Nanobody design against a DUF4160 protein

The target is a DUF4160 domain-containing protein from Bacillales, possibly a single domain of it. The site is a helical surface bordered by loops. All structures and outcomes here come from computation, and no binding has been measured.

Target sequence: MPKISEFGGISIYLYYNDHDPPHFHVIYSELRTRIEIMTGEYLREDKPLPRTKEKDVIMWLDIHKGDMIKAWYECRCKEAPRKIPPLY

Starting nanobody: EVQLVESGGGLVQTGGSLRLSCTASGSIANWLFLGWYRQVPGTQYELVAGIFDDGRTGYEDSVKGRFTISRDNAKNTLYLQMNSLKPEDTGMYYCAGYDSVYDEISWGQGTQVTVSS

A model of the two together, with the target as the first chain:
């Protein structure tokens, strides 16, 4: 499970063998959740991040959405995904 | 909104070849990724082959060496050349891609590939 980025105690991960729609995994403290790349919405039944951390992740995603989609497909094509700059 | 339409599916014997085409209703020049998925009924979609905007390609292990993905941006068409076909390649084949201009993932409606023994 490659780490794509890290900032503010937030770690962003992708899985090589994951299901559509494109999504990424967020770890913050004990919380683990999943966010759909195209919409920025949590996958169904997933717990939300604290609001300030959620705003950070969404801002980061908006800046890097194209690179995130590419990294998702790199994982699906069994290539090492690109790393993406942290928000800060 | 770009529409994707697959063609070229059919019934073929083991060892045979097919070439799938996926024609877009608009330009694919700005698409960051295009790929072929397949689905056997009762299973999840499997990415079979993909091609990036920079020309890199990737393949599922079971098709590597037998399938070749390519794109023709002038014709807005994605291709999948399938050689040395096996019964386990049977399924519905879909093209899909990410259009960075519209920030959208599009899927075709599928074309059936059936490989007989």
């Amino acid at each position: 499970m490659p780490k794509i980025s890290e900032f503010g105690g937030i770690s962003i991960y992708l899985y090589y063998n994951d299901h559509d729609p494109p999504h990424f995994h967020v770890i913050y403290s004990e919380l683990r959740t999943r966010i759909e790349i195209m919409t920025g919405e949590y996958l169904r039944e997933d717990k939300p991040l604290p609001r300030t951390k959620e705003k950070d992740v969404i801002m980061w995603l908006d800046i890097h959405k194209g690179d995130m989609i590419k990294a998702w497909y790199e994982c699906r094509c069994k290539e090492a995904p690109r790393k993406i700059p942290p928000l800060y | 909104e770009v529409q994707l339409v697959e063609s070229g599916g059919g019934l073929v014997q083991t060892g045979g070849s097919l070439r799938l085409s996926c024609t877009a209703s608009g330009s694919i020049a700005n698409w960051l990724f295009l790929g072929w998925y397949r689905q056997v009924p009762g299973t999840q979609y499997e990415l079979v082959a993909g091609i990036f905007d920079d020309g890199r390609t990737g393949y599922e292990d079971s098709v590597k060496g037998r399938f070749t993905i390519s794109r023709d941006n002038a014709k807005n068409t994605l291709y999948l050349q399938m050689n040395s076909l096996k019964p386990e390649d049977t399924g519905m084949y879909y093209c899909a891609g990410y259009d960075s201009v519209y920030d959208e993932i599009s899927w075709g409606q599928g074309t059936q590939v059936t490989v007989s023994s």

Numbering runs sequentially along each chain, without an antibody scheme. At the start, the nanobody's F33 and F52 lie against target Y73 and C77, while its Y98 and I105 gather around target M38. Nanobody D53, R56 and D103 form salt bridges with target K70, E74 and K65, respectively. Every swap is in the nanobody and is made on the running best, initially this starting design.

1. What does G50->E + Y98->E, in CDR2 and CDR3, do? Result: The mutant is predicted to bind far more weakly. G50 only grazes target C77, and Y98 rests on target M38 and I69; with the glutamates, the nanobody cannot be placed reliably. Charge beside nonpolar surface is plausibly costly, though either swap could be responsible.

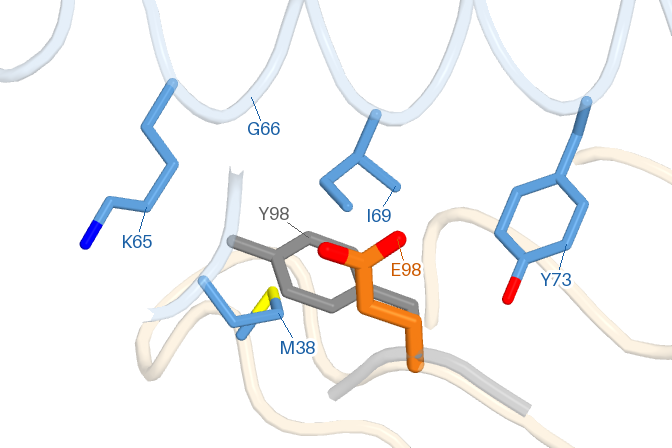
Y98->E, laid onto the earlier pose near target M38, I69 and Y73, with the old side chain gray, the new one orange and target residues blue. Throughout, dashed lines are the polar contacts of just the one model drawn; only those that persist from model to model count as bonds in the text.

2. How does the CDR3 pair Y98->G + I105->L fare? Result: The modelled interaction gets much weaker, and the pose becomes uncertain. Glycine removes the ring that covers target M38 and I69, while leucine reshapes the side chain lying on target P22 and M38. Both may loosen the same hydrophobic patch.

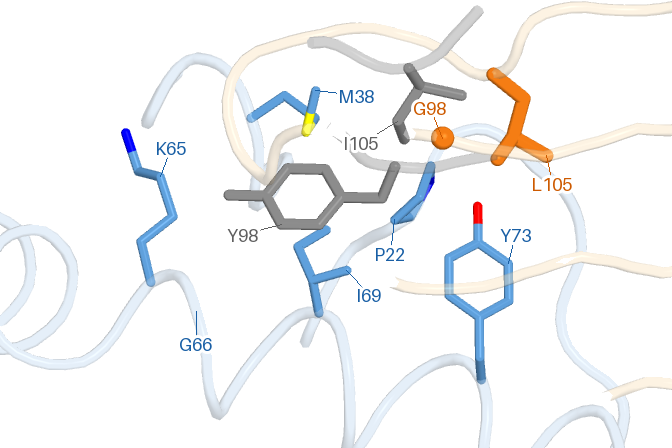
Y98->G + I105->L beside target P22, M38 and I69.

3. What happens with F33->L in CDR1? Result: Predicted binding falls sharply. The phenylalanine sits against target Y73 and C77, and leucine yields no dependable pose. Leucine is also hydrophobic, so the ring's size and flat shape probably matter.

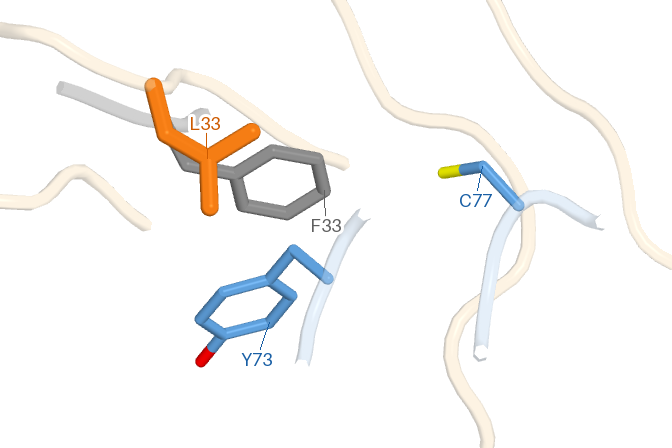
F33->L beside target Y73 and C77.

4. What about T57->S in CDR2? Result: The modelled interaction is essentially unchanged, and the running best stays. Threonine brushes target E79, whereas serine makes no lasting contact. Nanobody Y37 gains a hydrogen bond to target D20, with no evident net benefit.

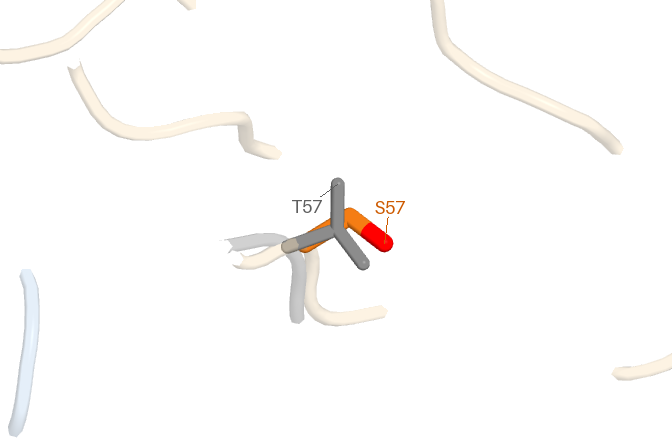
T57->S, with no target residue close enough to draw.

5. How does F33->Y compare? Result: This mutant is predicted to bind more weakly. Tyrosine keeps the contacts with target Y73 and C77, and nanobody L47 now reaches C77 too. The contacts do not explain the decline; the added hydroxyl may be awkward to accommodate.

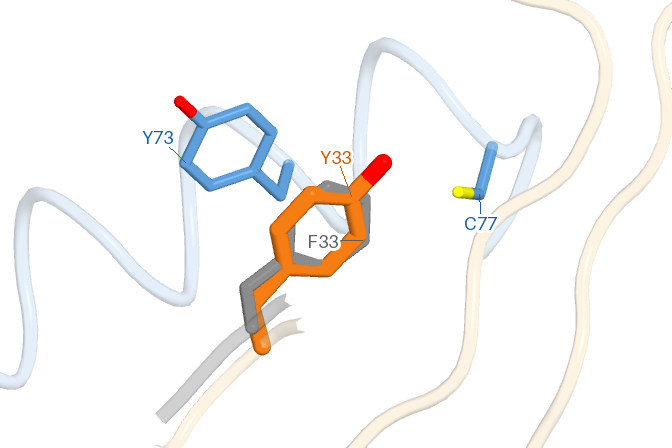
F33->Y next to target Y73 and C77.

6. And F33->I? Result: The modelled interaction gets far weaker. Isoleucine still meets target Y73 but loses C77. Nanobody Y37 and L47 pick up contacts with Y73, yet these apparently cannot replace a ring spanning both target residues.

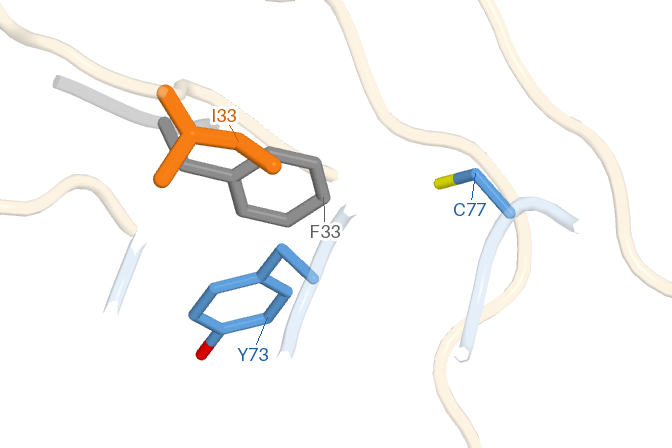
F33->I with target Y73 and C77.

7. What comes of R56->K + V101->Y, in CDR2 and CDR3? Result: The mutant is predicted to bind more tightly and becomes the running best. Like arginine, K56 lies against target E74, forms a salt bridge with it and stays near the like-charged target R82. Neither residue at 101 holds a contact. The contacts therefore leave the gain unexplained, and neither swap can be singled out.

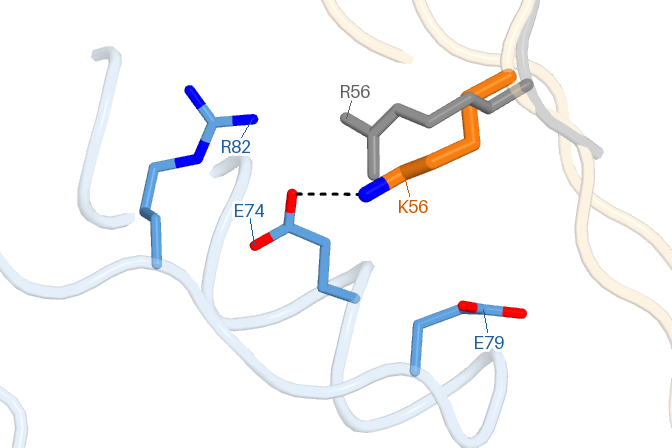
R56->K among target E74, E79 and R82.

8. What does F33->I + Y98->F do? Result: Modelled binding is much weaker, with no trustworthy pose. The swaps alter the side chains facing target Y73 and C77 on one hand, and M38 and I69 on the other. F33->I was already very costly alone, so this says little about the hydroxyl of Y98.

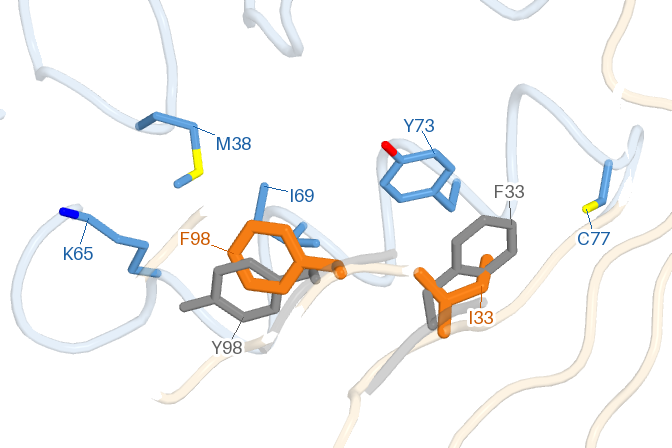
F33->I + Y98->F near target M38, I69, Y73 and C77.

9. How does W31->F in CDR1 fare? Result: The modelled interaction gets stronger, and F31 joins K56 and Y101 in the running best. Neither ring stays in touch with the target. An indirect effect on the loop carrying nanobody L32 and F33 is possible, but the contacts offer no explanation.

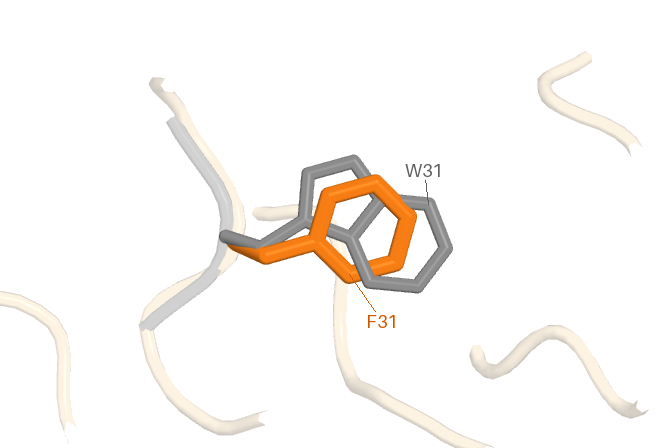
W31->F, with no target residue near enough to show.

10. What about Y98->G by itself? Result: It is predicted to bind far more weakly. The ring on target M38 and I69 is gone, and the nanobody's placement becomes unreliable. This swap alone is enough, presumably because glycine leaves the patch uncovered and makes CDR3 more flexible.

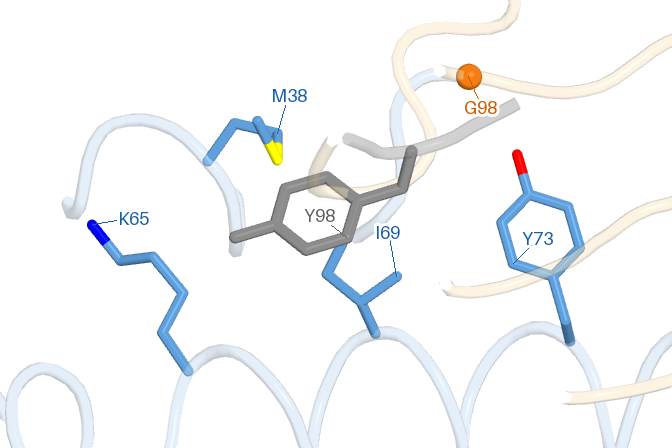
Y98->G facing target M38, I69 and Y73.

11. What follows from F33->I + E104->P, in CDR1 and CDR3? Result: Predicted binding drops steeply, and no convincing pose emerges. The ring against target Y73 and C77 is removed, while E104, which only skims target M38, becomes a backbone-constraining proline. F33->I could account for the loss, leaving proline's effect unknown.

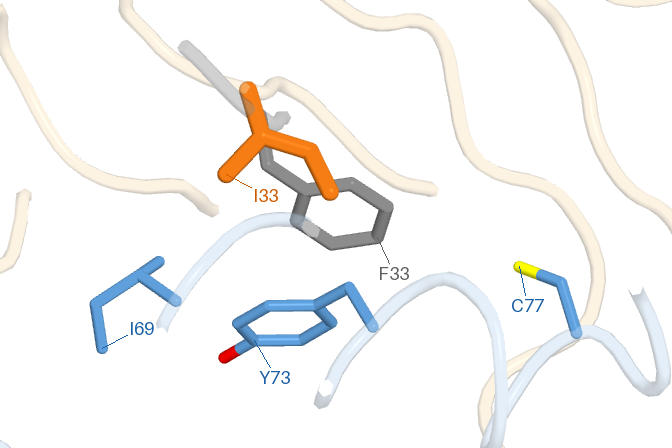
F33->I near target I69, Y73 and C77.

12. How does the CDR1 pair L32->I + F33->Y compare? Result: The modelled interaction gets much weaker. I32 still meets target G66 and K70, and Y33 still meets Y73 and C77. Nanobody L47 gains target C77, while K56 stops resting against target E74 and moves away from R82. The loss exceeds that of F33->Y on an earlier design, so isoleucine's branching may add strain.

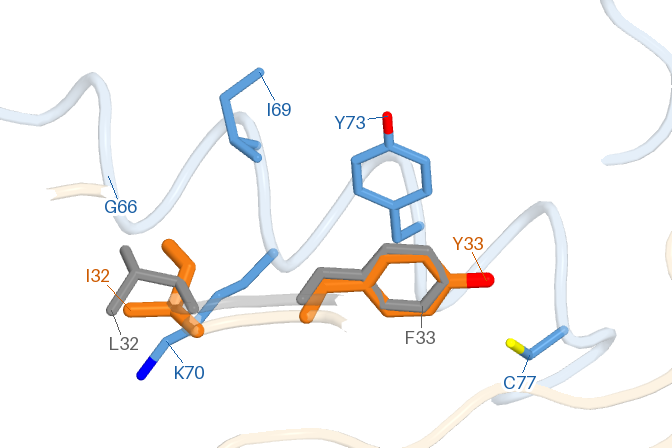
L32->I + F33->Y along target G66, K70, Y73 and C77.

13. What happens with F33->W + G58->L, in CDR1 and CDR2? Result: The mutant is predicted to bind much more weakly. Where glycine just brushes target C77, L58 reaches Y73, E74, C77 and E79, and nanobody Y37 also engages Y73. However, W33 loses C77, K56 no longer lies against E74, and I105 leaves target P22. The combined bulk may unseat the interface.

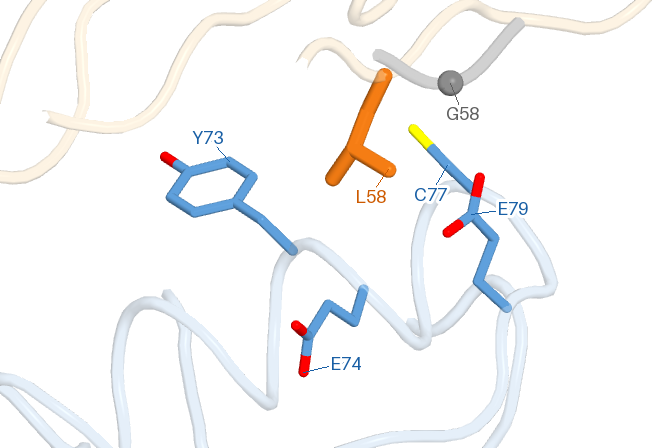
G58->L against target Y73, E74, C77 and E79.

14. What does T57->E do? Result: Predicted binding stays about level, and the swap is not carried forward. Glutamate, like threonine, makes only glancing contact with target E79, probably too little for the like charges to matter.

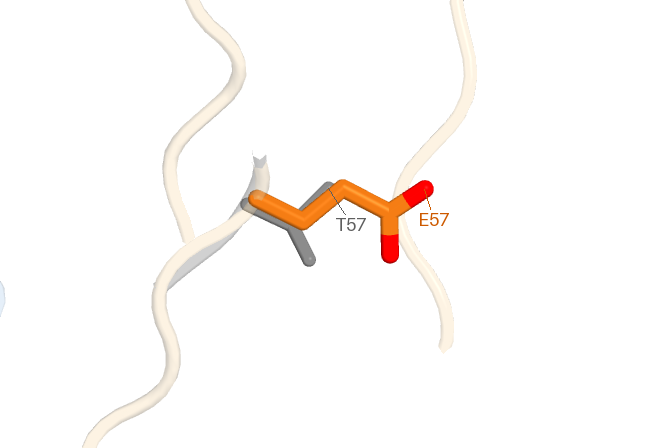
T57->E, with no target residue within drawing range.

15. How does L32->Y + G58->Y, in CDR1 and CDR2, fare? Result: The modelled interaction gets stronger, giving a new running best in a shifted pose. Y32 gives up target G66, keeps K70 and hydrogen-bonds to E74 and R82. Y58 settles on target C77, which glycine hardly reached. Nanobody F52 trades target K70 for C77, D53 loses its salt bridge to K70, and K56 comes to lie against target E79 rather than E74, forming a salt bridge there. The new hydrogen bonds and fuller cover of C77 plausibly outweigh the losses, though neither swap is tested alone.

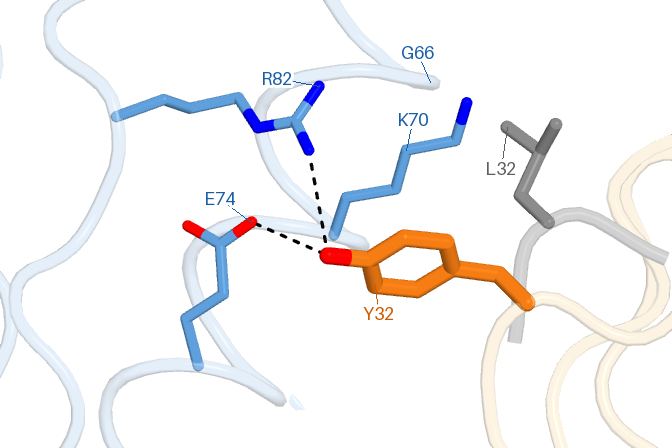
L32->Y beside target G66, K70, E74 and R82.

16. What about F52->Y + Y58->F in CDR2? Result: This mutant is predicted to bind far more weakly and has no reliable pose. F52 lies on target Y73, E74 and C77, and Y58 on C77. Both rings remain, but one gains a hydroxyl and the other loses one. Burying a polar group at 52 may be the problem, although the change at 58 cannot be excluded.

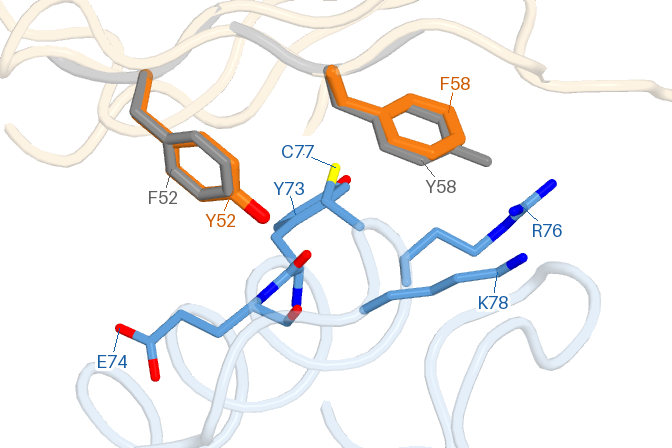
F52->Y + Y58->F, laid onto the earlier pose near target Y73, E74 and C77.

The overall best is mutant 15, carrying W31->F + L32->Y + R56->K + G58->Y + V101->Y. It has a confidently modelled interface and is predicted to bind far more tightly than the starting nanobody.

Final nanobody: EVQLVESGGGLVQTGGSLRLSCTASGSIANFYFLGWYRQVPGTQYELVAGIFDDGKTYYEDSVKGRFTISRDNAKNTLYLQMNSLKPEDTGMYYCAGYDSYYDEISWGQGTQVTVSS

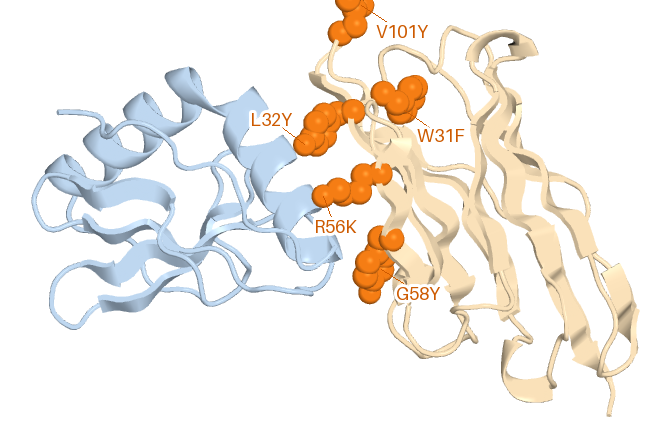
The final complex, with the target pale blue, the nanobody pale orange and side chains that differ from the start as orange spheres.

What does this target want from a binder? The predictions favor aromatic rings around target Y73 and C77, supplied by nanobody F33, F52 and Y58, with framework L47 alongside on target R76. They also favor keeping Y98, which ends up on target I69, K70 and Y73, with hydrophobic I105 covering target P22, M38 and I69. Among the charged target residues, the best model has Y32 hydrogen-bonding to E74 and R82, and K56 pairing with E79. Support for Y32, K56, Y58 and Y101 comes only from paired swaps, while F31 helps without direct contact. Position 57 tolerates serine or glutamate.

The predictions argue against replacing F33, even with tyrosine, against removing the side chain at 98, and against F52->Y + Y58->F together. Extra contacts appear to count for little when the central rings lose their fit.